Researcher: The target is a DNA transformation protein from Amaricoccus, possibly a single domain of it: MLGGMAKARPEILDYYAELFEPLGVVEARRLFGGWQLLLDGRGFAFVISDVLYFRTDPPLRSELEGEGSRPFAYSRKDGREISTKLMSAPEADVDDPDALRAWAVRALAVG

The starting nanobody, numbered sequentially along its chain, is: QVQLQESGGGLVQAGGSLRLSCAASGIIDSIPTEAWYRQTPGKQRERIAIITINRITRYVDSVKGRFTISRDDAKNTMYLQMNSLIPEDTAVYYCNLLTVKKKTADEFWGRGTQVTVSS

All structures and binding outcomes here come from computational prediction, and none is an experimental measurement.

Researcher: What does swapping the binder's Ala105 to Ser, in CDR3, do?

Modeller: Computed binding goes up, and this variant becomes the parent, the design that new swaps are made on and compared with. Alanine already rests against the target's Asp98 and shares a backbone hydrogen bond with it. Serine keeps both and adds a side-chain hydrogen bond. The likely benefit is a hydroxyl that reaches the aspartate with little extra bulk.

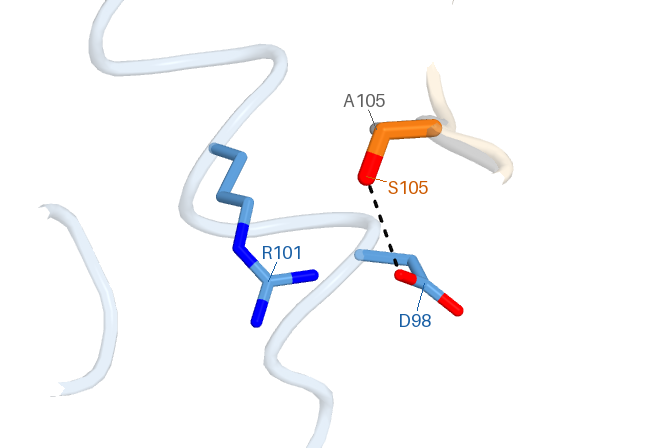
Ala105 to Ser beside the target's Asp98 and Arg101, with the old side chain gray, the new one orange and target residues blue. Dashes in these pictures mark polar contacts in a single prediction; the discussion ignores those that don't recur across predictions.

Researcher: And Arg58 to Asn, in CDR2?

Modeller: Computed binding holds about level, so the parent stays. Both side chains lie against the target's Val25, in a loop. That contact apparently needs neither arginine's length nor its charge.

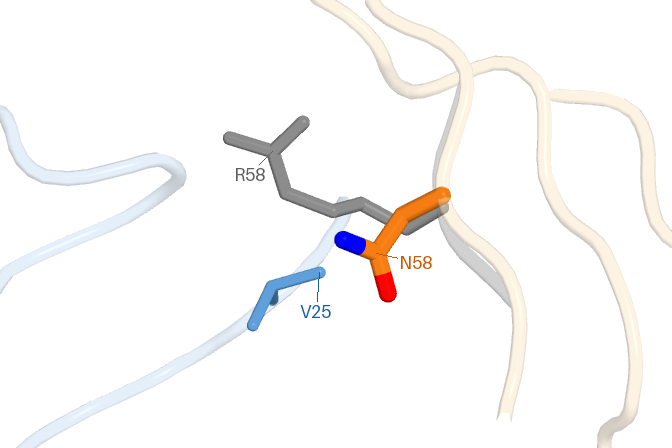
Arg58 to Asn next to the target's Val25.

Researcher: What about Thr52 to Ile in CDR2, with Lys101 to Ala and Ser105 to Val in CDR3?

Modeller: Computed binding goes down sharply, with no reliable docking predicted, and the swaps are dropped. In the parent, Thr52 sits against the target's Gly24 and Asp40 and hydrogen-bonds to the latter, while Lys101 only grazes the target's Ala102. Isoleucine and valine remove hydroxyls that bond to Asp40 and Asp98. That may explain the fall, though no single swap can be blamed.

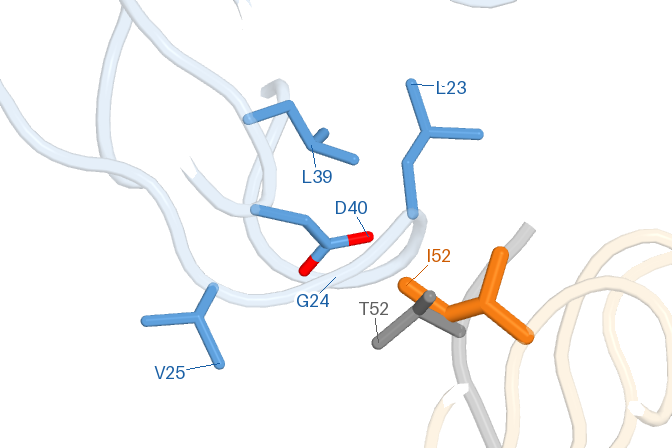
Thr52 to Ile, overlaid on the parent's pose, near the target's Leu23, Gly24 and Asp40.

Researcher: How does Lys102 to Ile, in CDR3, fare?

Modeller: It sends computed binding down, so lysine stays. Lysine brushes the target's Glu63, Ala102 and Arg106, and isoleucine no longer reaches Glu63. The contacts are faint, but a positive charge near that glutamate may help at a distance.

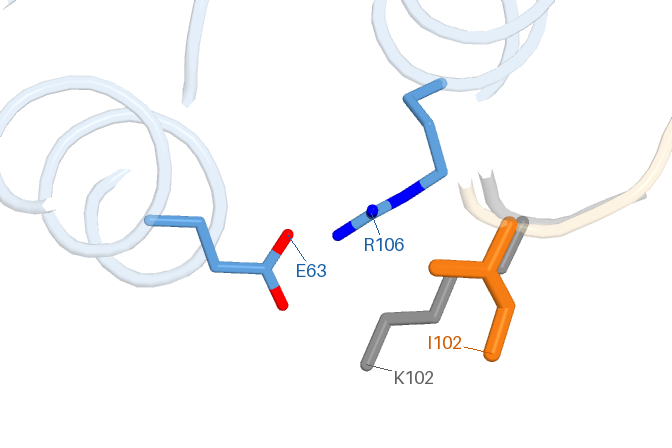
Lys102 to Ile with the target's Glu63 and Arg106.

Researcher: Suppose we combine Ile53 to Val and Ile56 to Ala, both in CDR2, with Ser105 to Arg?

Modeller: Computed binding goes a long way down, and the complex has no trustworthy pose. The parent's Ile53 shares a backbone hydrogen bond with the target's Leu23 and nestles against Leu23 and Val105, while Ile56 leans on Asp40. Shortening both could loosen that packing, and arginine may be too bulky where serine fits. The effects can't be separated, and none of the swaps is kept.

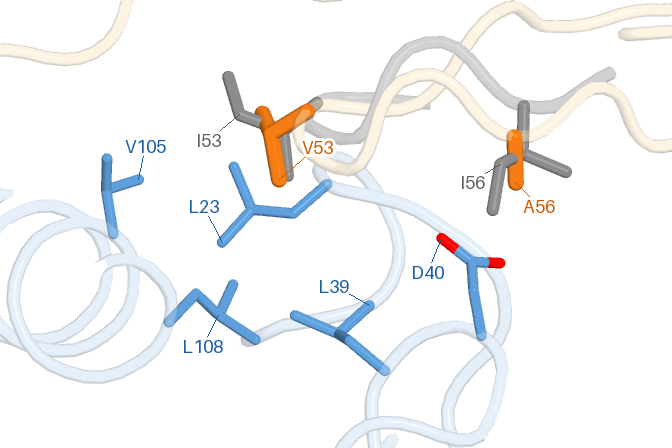
Ile53 to Val and Ile56 to Ala near the target's Leu23, Asp40 and Val105.

Researcher: What happens with Leu98 to Ser, in CDR3?

Modeller: This swap alone takes computed binding far down and leaves the binder without a convincing placement. Leucine covers the target's Pro22 and Leu23, nonpolar residues in a helix. Small, polar serine probably leaves that patch poorly buried, so the parent keeps Leu98.

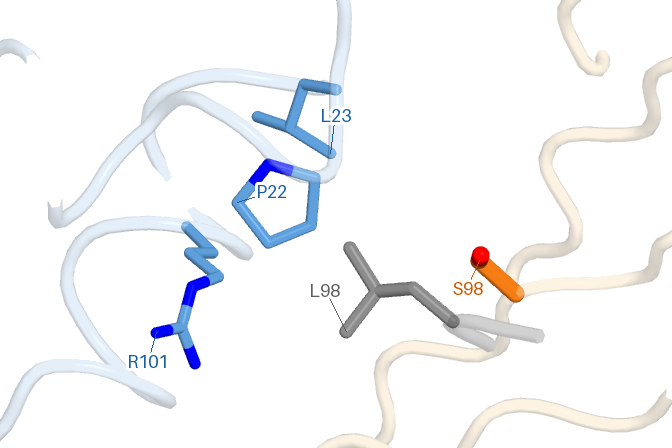
Leu98 to Ser beside the target's Pro22, Leu23 and Arg101.

Researcher: How about Thr52 to Ser, Arg58 to Asn and Lys102 to Arg together?

Modeller: Up goes computed binding, making this the new parent. Ser52 gives up threonine's packing but preserves the hydrogen bond to the target's Asp40, and Asn58 still meets Val25. Arg102 forms a salt bridge with Glu63, which lysine hardly reached, although it also comes near the target's positively charged Arg106. The swap at 58 was neutral alone, so the salt bridge or the smaller residue at 52 is the more plausible source of the gain.

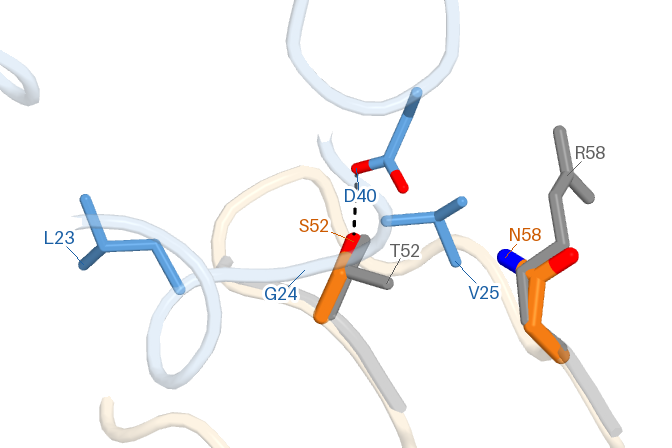
Thr52 to Ser and Arg58 to Asn by the target's Gly24, Val25 and Asp40.

Researcher: Within CDR3, what do Val100 to Ala, Thr104 to Ser and Ser105 to Lys do?

Modeller: They bring computed binding steeply down and are discarded. Val100 fits against the target's helical Ala102 and Val105, whereas alanine meets Arg101 instead. Position 104 loses its light contacts, and Lys105 loses serine's hold on the target's Asp98, despite having the opposite charge to it. The binder's Arg102 picks up salt bridges to Glu67 and Asp93, but Lys103 loses its own to Glu67. The loop seems to shift, and the new charge pairs don't compensate.

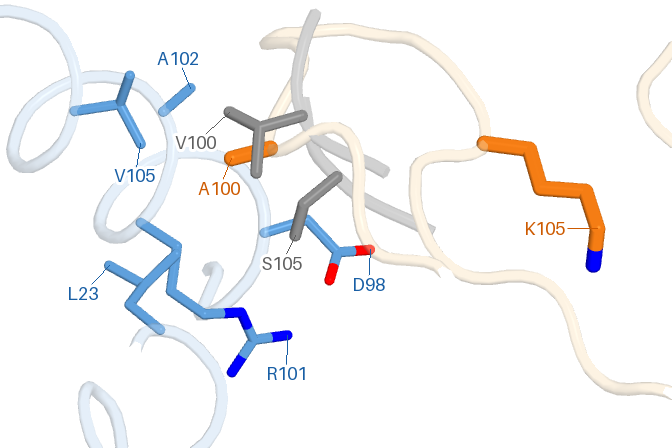
Val100 to Ala and Ser105 to Lys with the target's Asp98, Arg101, Ala102 and Val105.

Researcher: And Thr33 to Val, in CDR1, alongside Ser52 to Tyr and Ser105 to Arg?

Modeller: Computed binding goes down heavily, no dependable complex emerges, and the parent stands. Thr33 touches the target's Leu23 and hydrogen-bonds to the backbone of Pro22, a bond valine's side chain can't make. The other swaps put large residues where serines bond to the target's Asp40 and Asp98. Crowding is a reasonable guess, but the individual effects are unresolved.

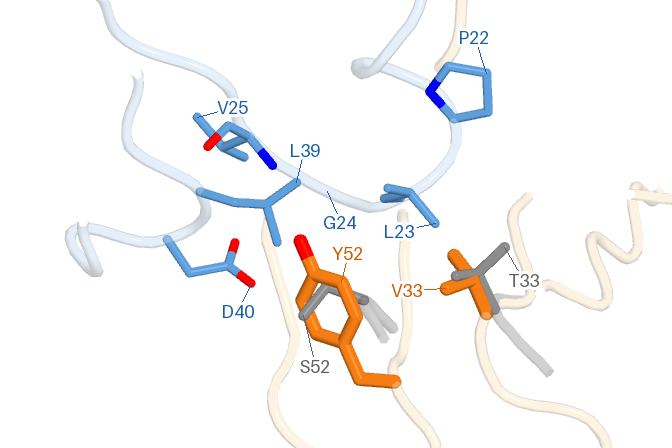
Ser52 to Tyr and Thr33 to Val, overlaid on the parent's pose, near the target's Pro22, Leu23 and Asp40.

Researcher: What comes of Asn54 to Lys, in CDR2?

Modeller: Computed binding goes down, and asparagine is retained. It hydrogen-bonds to the target's Asp40 and the backbone of Leu39. Lysine loses those bonds and ends up close to the target's Arg42, where the like charges probably repel. New hydrogen bonds from the binder's Asn58 to Asp40, and from Ser105 to the Asp98 backbone, don't make up the difference.

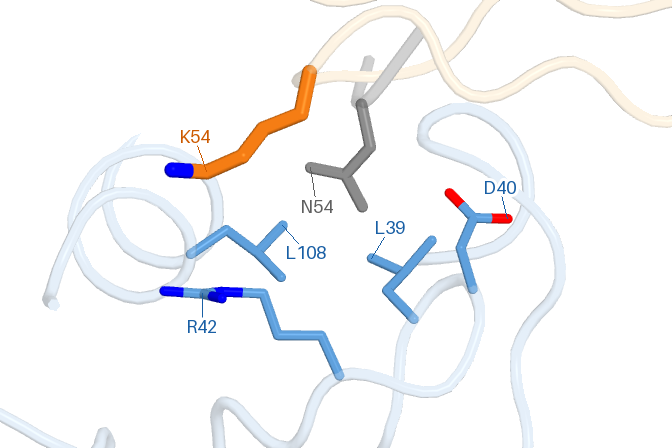
Asn54 to Lys among the target's Leu39, Asp40, Arg42 and Leu108.

Researcher: Take Ser52 to Ile, Asn58 to Ser and Ser105 to Arg. Where does that land?

Modeller: Computed binding goes far down, without a credible binding pose, so we keep the parent. The swaps remove the hydroxyls that bond to the target's Asp40 and Asp98, and shorten the residue on Val25. Ile52 and Arg105 have both appeared in other variants that fall this way, but never alone, so each is only a suspect.

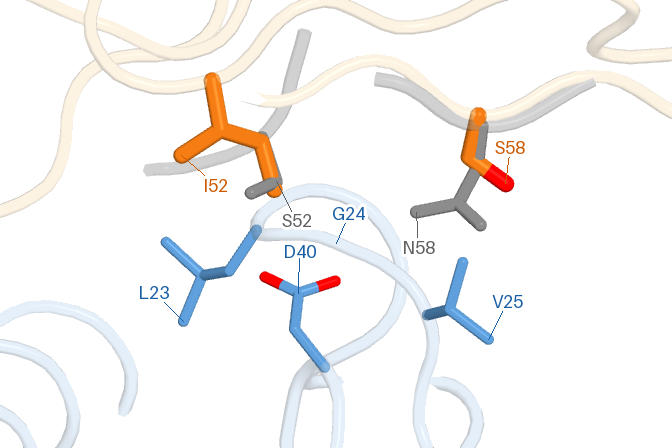
Ser52 to Ile and Asn58 to Ser, overlaid on the parent's pose, by the target's Gly24, Val25 and Asp40.

Researcher: What about Asn58 to Phe, Leu98 to Val and Arg102 to His?

Modeller: There is little change in computed binding, and the parent remains. Phe58 spreads across the target's Val25 and Asp40, and the binder's Lys103 gains packing against the target's Trp103. Meanwhile, Val98 only skims Pro22 and Leu23, His102 lacks the salt bridge to Glu63, and Ile56 leaves Asp40. Gains and losses may cancel. Valine is tolerated at 98 in this combination, perhaps because, unlike serine, it stays nonpolar.

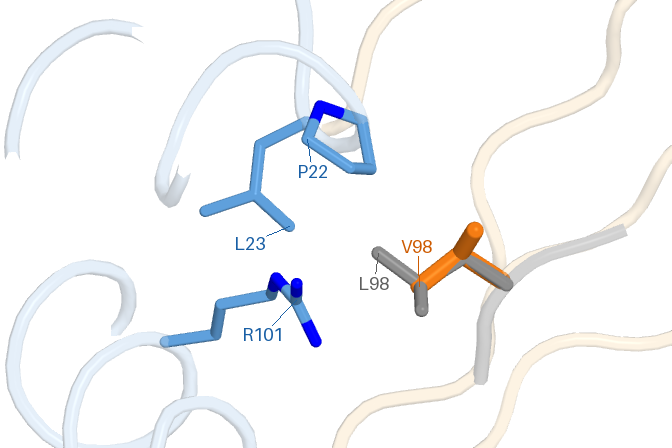
Leu98 to Val against the target's Pro22, Leu23 and Arg101.

Researcher: And Thr104 to Gly, in CDR3?

Modeller: Computed binding stays about the same, and the swap isn't adopted. Threonine makes only glancing contact with the target's Asp98 and Ala102. Glycine does likewise and also brushes Ala99, while the binder's Ile50 settles against Gly24. The side chain at 104 seems to contribute little.

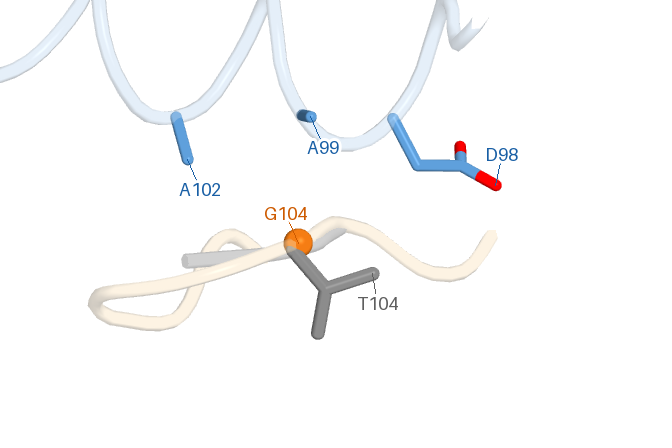
Thr104 to Gly near the target's Asp98, Ala99 and Ala102.

Researcher: What is the effect of Thr33 to Ala, Asn54 to Ile and Lys103 to Arg, one in each CDR?

Modeller: With these, computed binding goes up, and the variant takes over as parent. Ala33 loses the hydrogen bond to the target's Pro22 but stays against Leu23. Ile54 trades asparagine's hydrogen bonds for packing on the target's Leu39, Asp40, Arg42 and Leu108, without bringing a positive charge near Arg42 as lysine does.

Arg103 keeps the salt bridge to Glu67, adds another to Asp93 and lies against the target's Trp103, a setting suited to arginine's broad, flat charged group. The binder's Ile50 also meets Gly24, and Asn58 hydrogen-bonds to Asp40. Positions 54 and 103 look helpful, but the credit belongs to the combination.

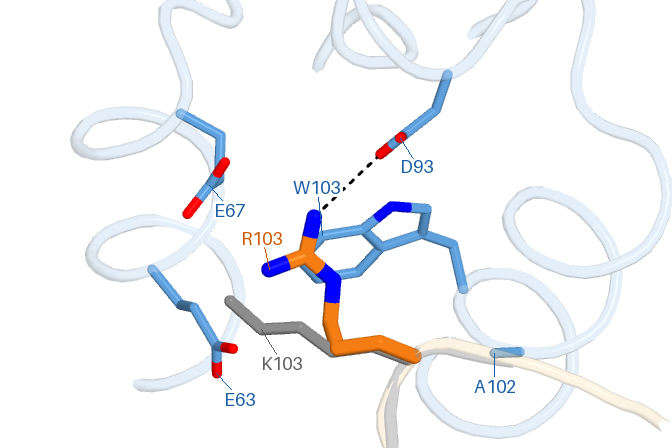
Lys103 to Arg with the target's Glu67, Asp93 and Trp103.

Researcher: How do Ser52 to Thr, Ile54 to Tyr and Arg103 to Leu turn out?

Modeller: Computed binding goes down by a wide margin, and they are set aside. Leu103 still rests on the target's Trp103 but can't form the salt bridges. Tyr54 just grazes Leu108 and Ala109, and Thr52 no longer bonds to Asp40. The binder's Ile53 also lets go of the target's Leu23 and Val105, which the binder's Pro32 now contacts. Threonine bonds to Asp40 in the starting design, so tyrosine's bulk may be what displaces CDR2, though this variant can't establish that.

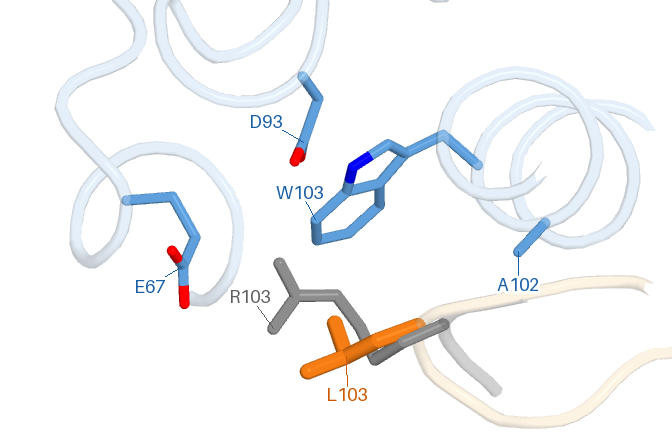
Arg103 to Leu beside the target's Glu67, Asp93 and Trp103.

Researcher: And Ser52 to Arg by itself?

Modeller: Computed binding goes sharply down, so serine stays. Locally, arginine looks attractive: it lies against the target's Asp40, forms a salt bridge with it and hydrogen-bonds to the Leu39 backbone. The binder's Arg47 gains a salt bridge to Glu21, too. But Ile53 loses its backbone bond and packing with Leu23, and Ile50 leaves Gly24, while the binder's Pro32 moves onto the target's Leu23 and Val105. The long side chain probably pries CDR2 out of place, costing more than the new contacts return.

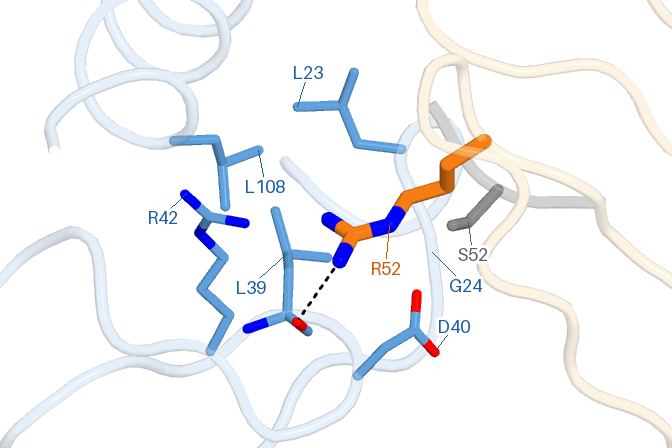
Ser52 to Arg near the target's Leu23, Gly24, Leu39 and Asp40.

Researcher: Which design comes out best overall?

Modeller: The current parent, which carries Thr33 to Ala, Thr52 to Ser, Asn54 to Ile, Arg58 to Asn, Lys102 to Arg, Lys103 to Arg and Ala105 to Ser. Its computed binding is far above the starting design's, and its interface is predicted with confidence.

Its sequence is: QVQLQESGGGLVQAGGSLRLSCAASGIIDSIPAEAWYRQTPGKQRERIAIISIIRITNYVDSVKGRFTISRDDAKNTMYLQMNSLIPEDTAVYYCNLLTVKRRTSDEFWGRGTQVTVSS

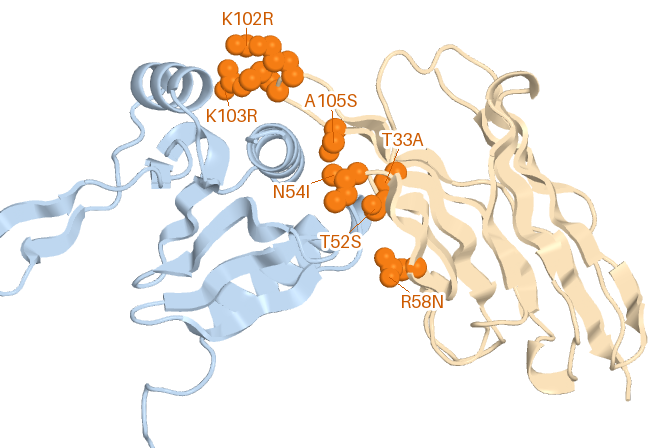
The whole final complex, with the target pale blue, the binder pale orange and side chains that differ from the start as orange spheres.

Researcher: What does this target want from a binder?

Modeller: The predictions favor nonpolar cover over the target's Pro22, Leu23, Ala102 and Val105, supplied by the binder's Ala33, Ile53, Leu98 and Val100. Hydrogen bonds from Ile53 and framework Arg47 to the target's backbone accompany that packing.

Around the target's Asp40, they favor a small hydroxyl residue at binder position 52 and a moderately sized nonpolar one at 54. Serine at 105 suits Asp98, and arginines at 102 and 103 reach the acidic Glu63, Glu67 and Asp93. Binder positions 58 and 104 look more forgiving.

They disfavor a small polar residue at 98, a positive charge at 54 and bulk at 52. Long basic residues at 105 appear only in combinations that fare poorly. Above all, avoid gaining a salt bridge at the expense of CDR2's fit against the target's Leu23.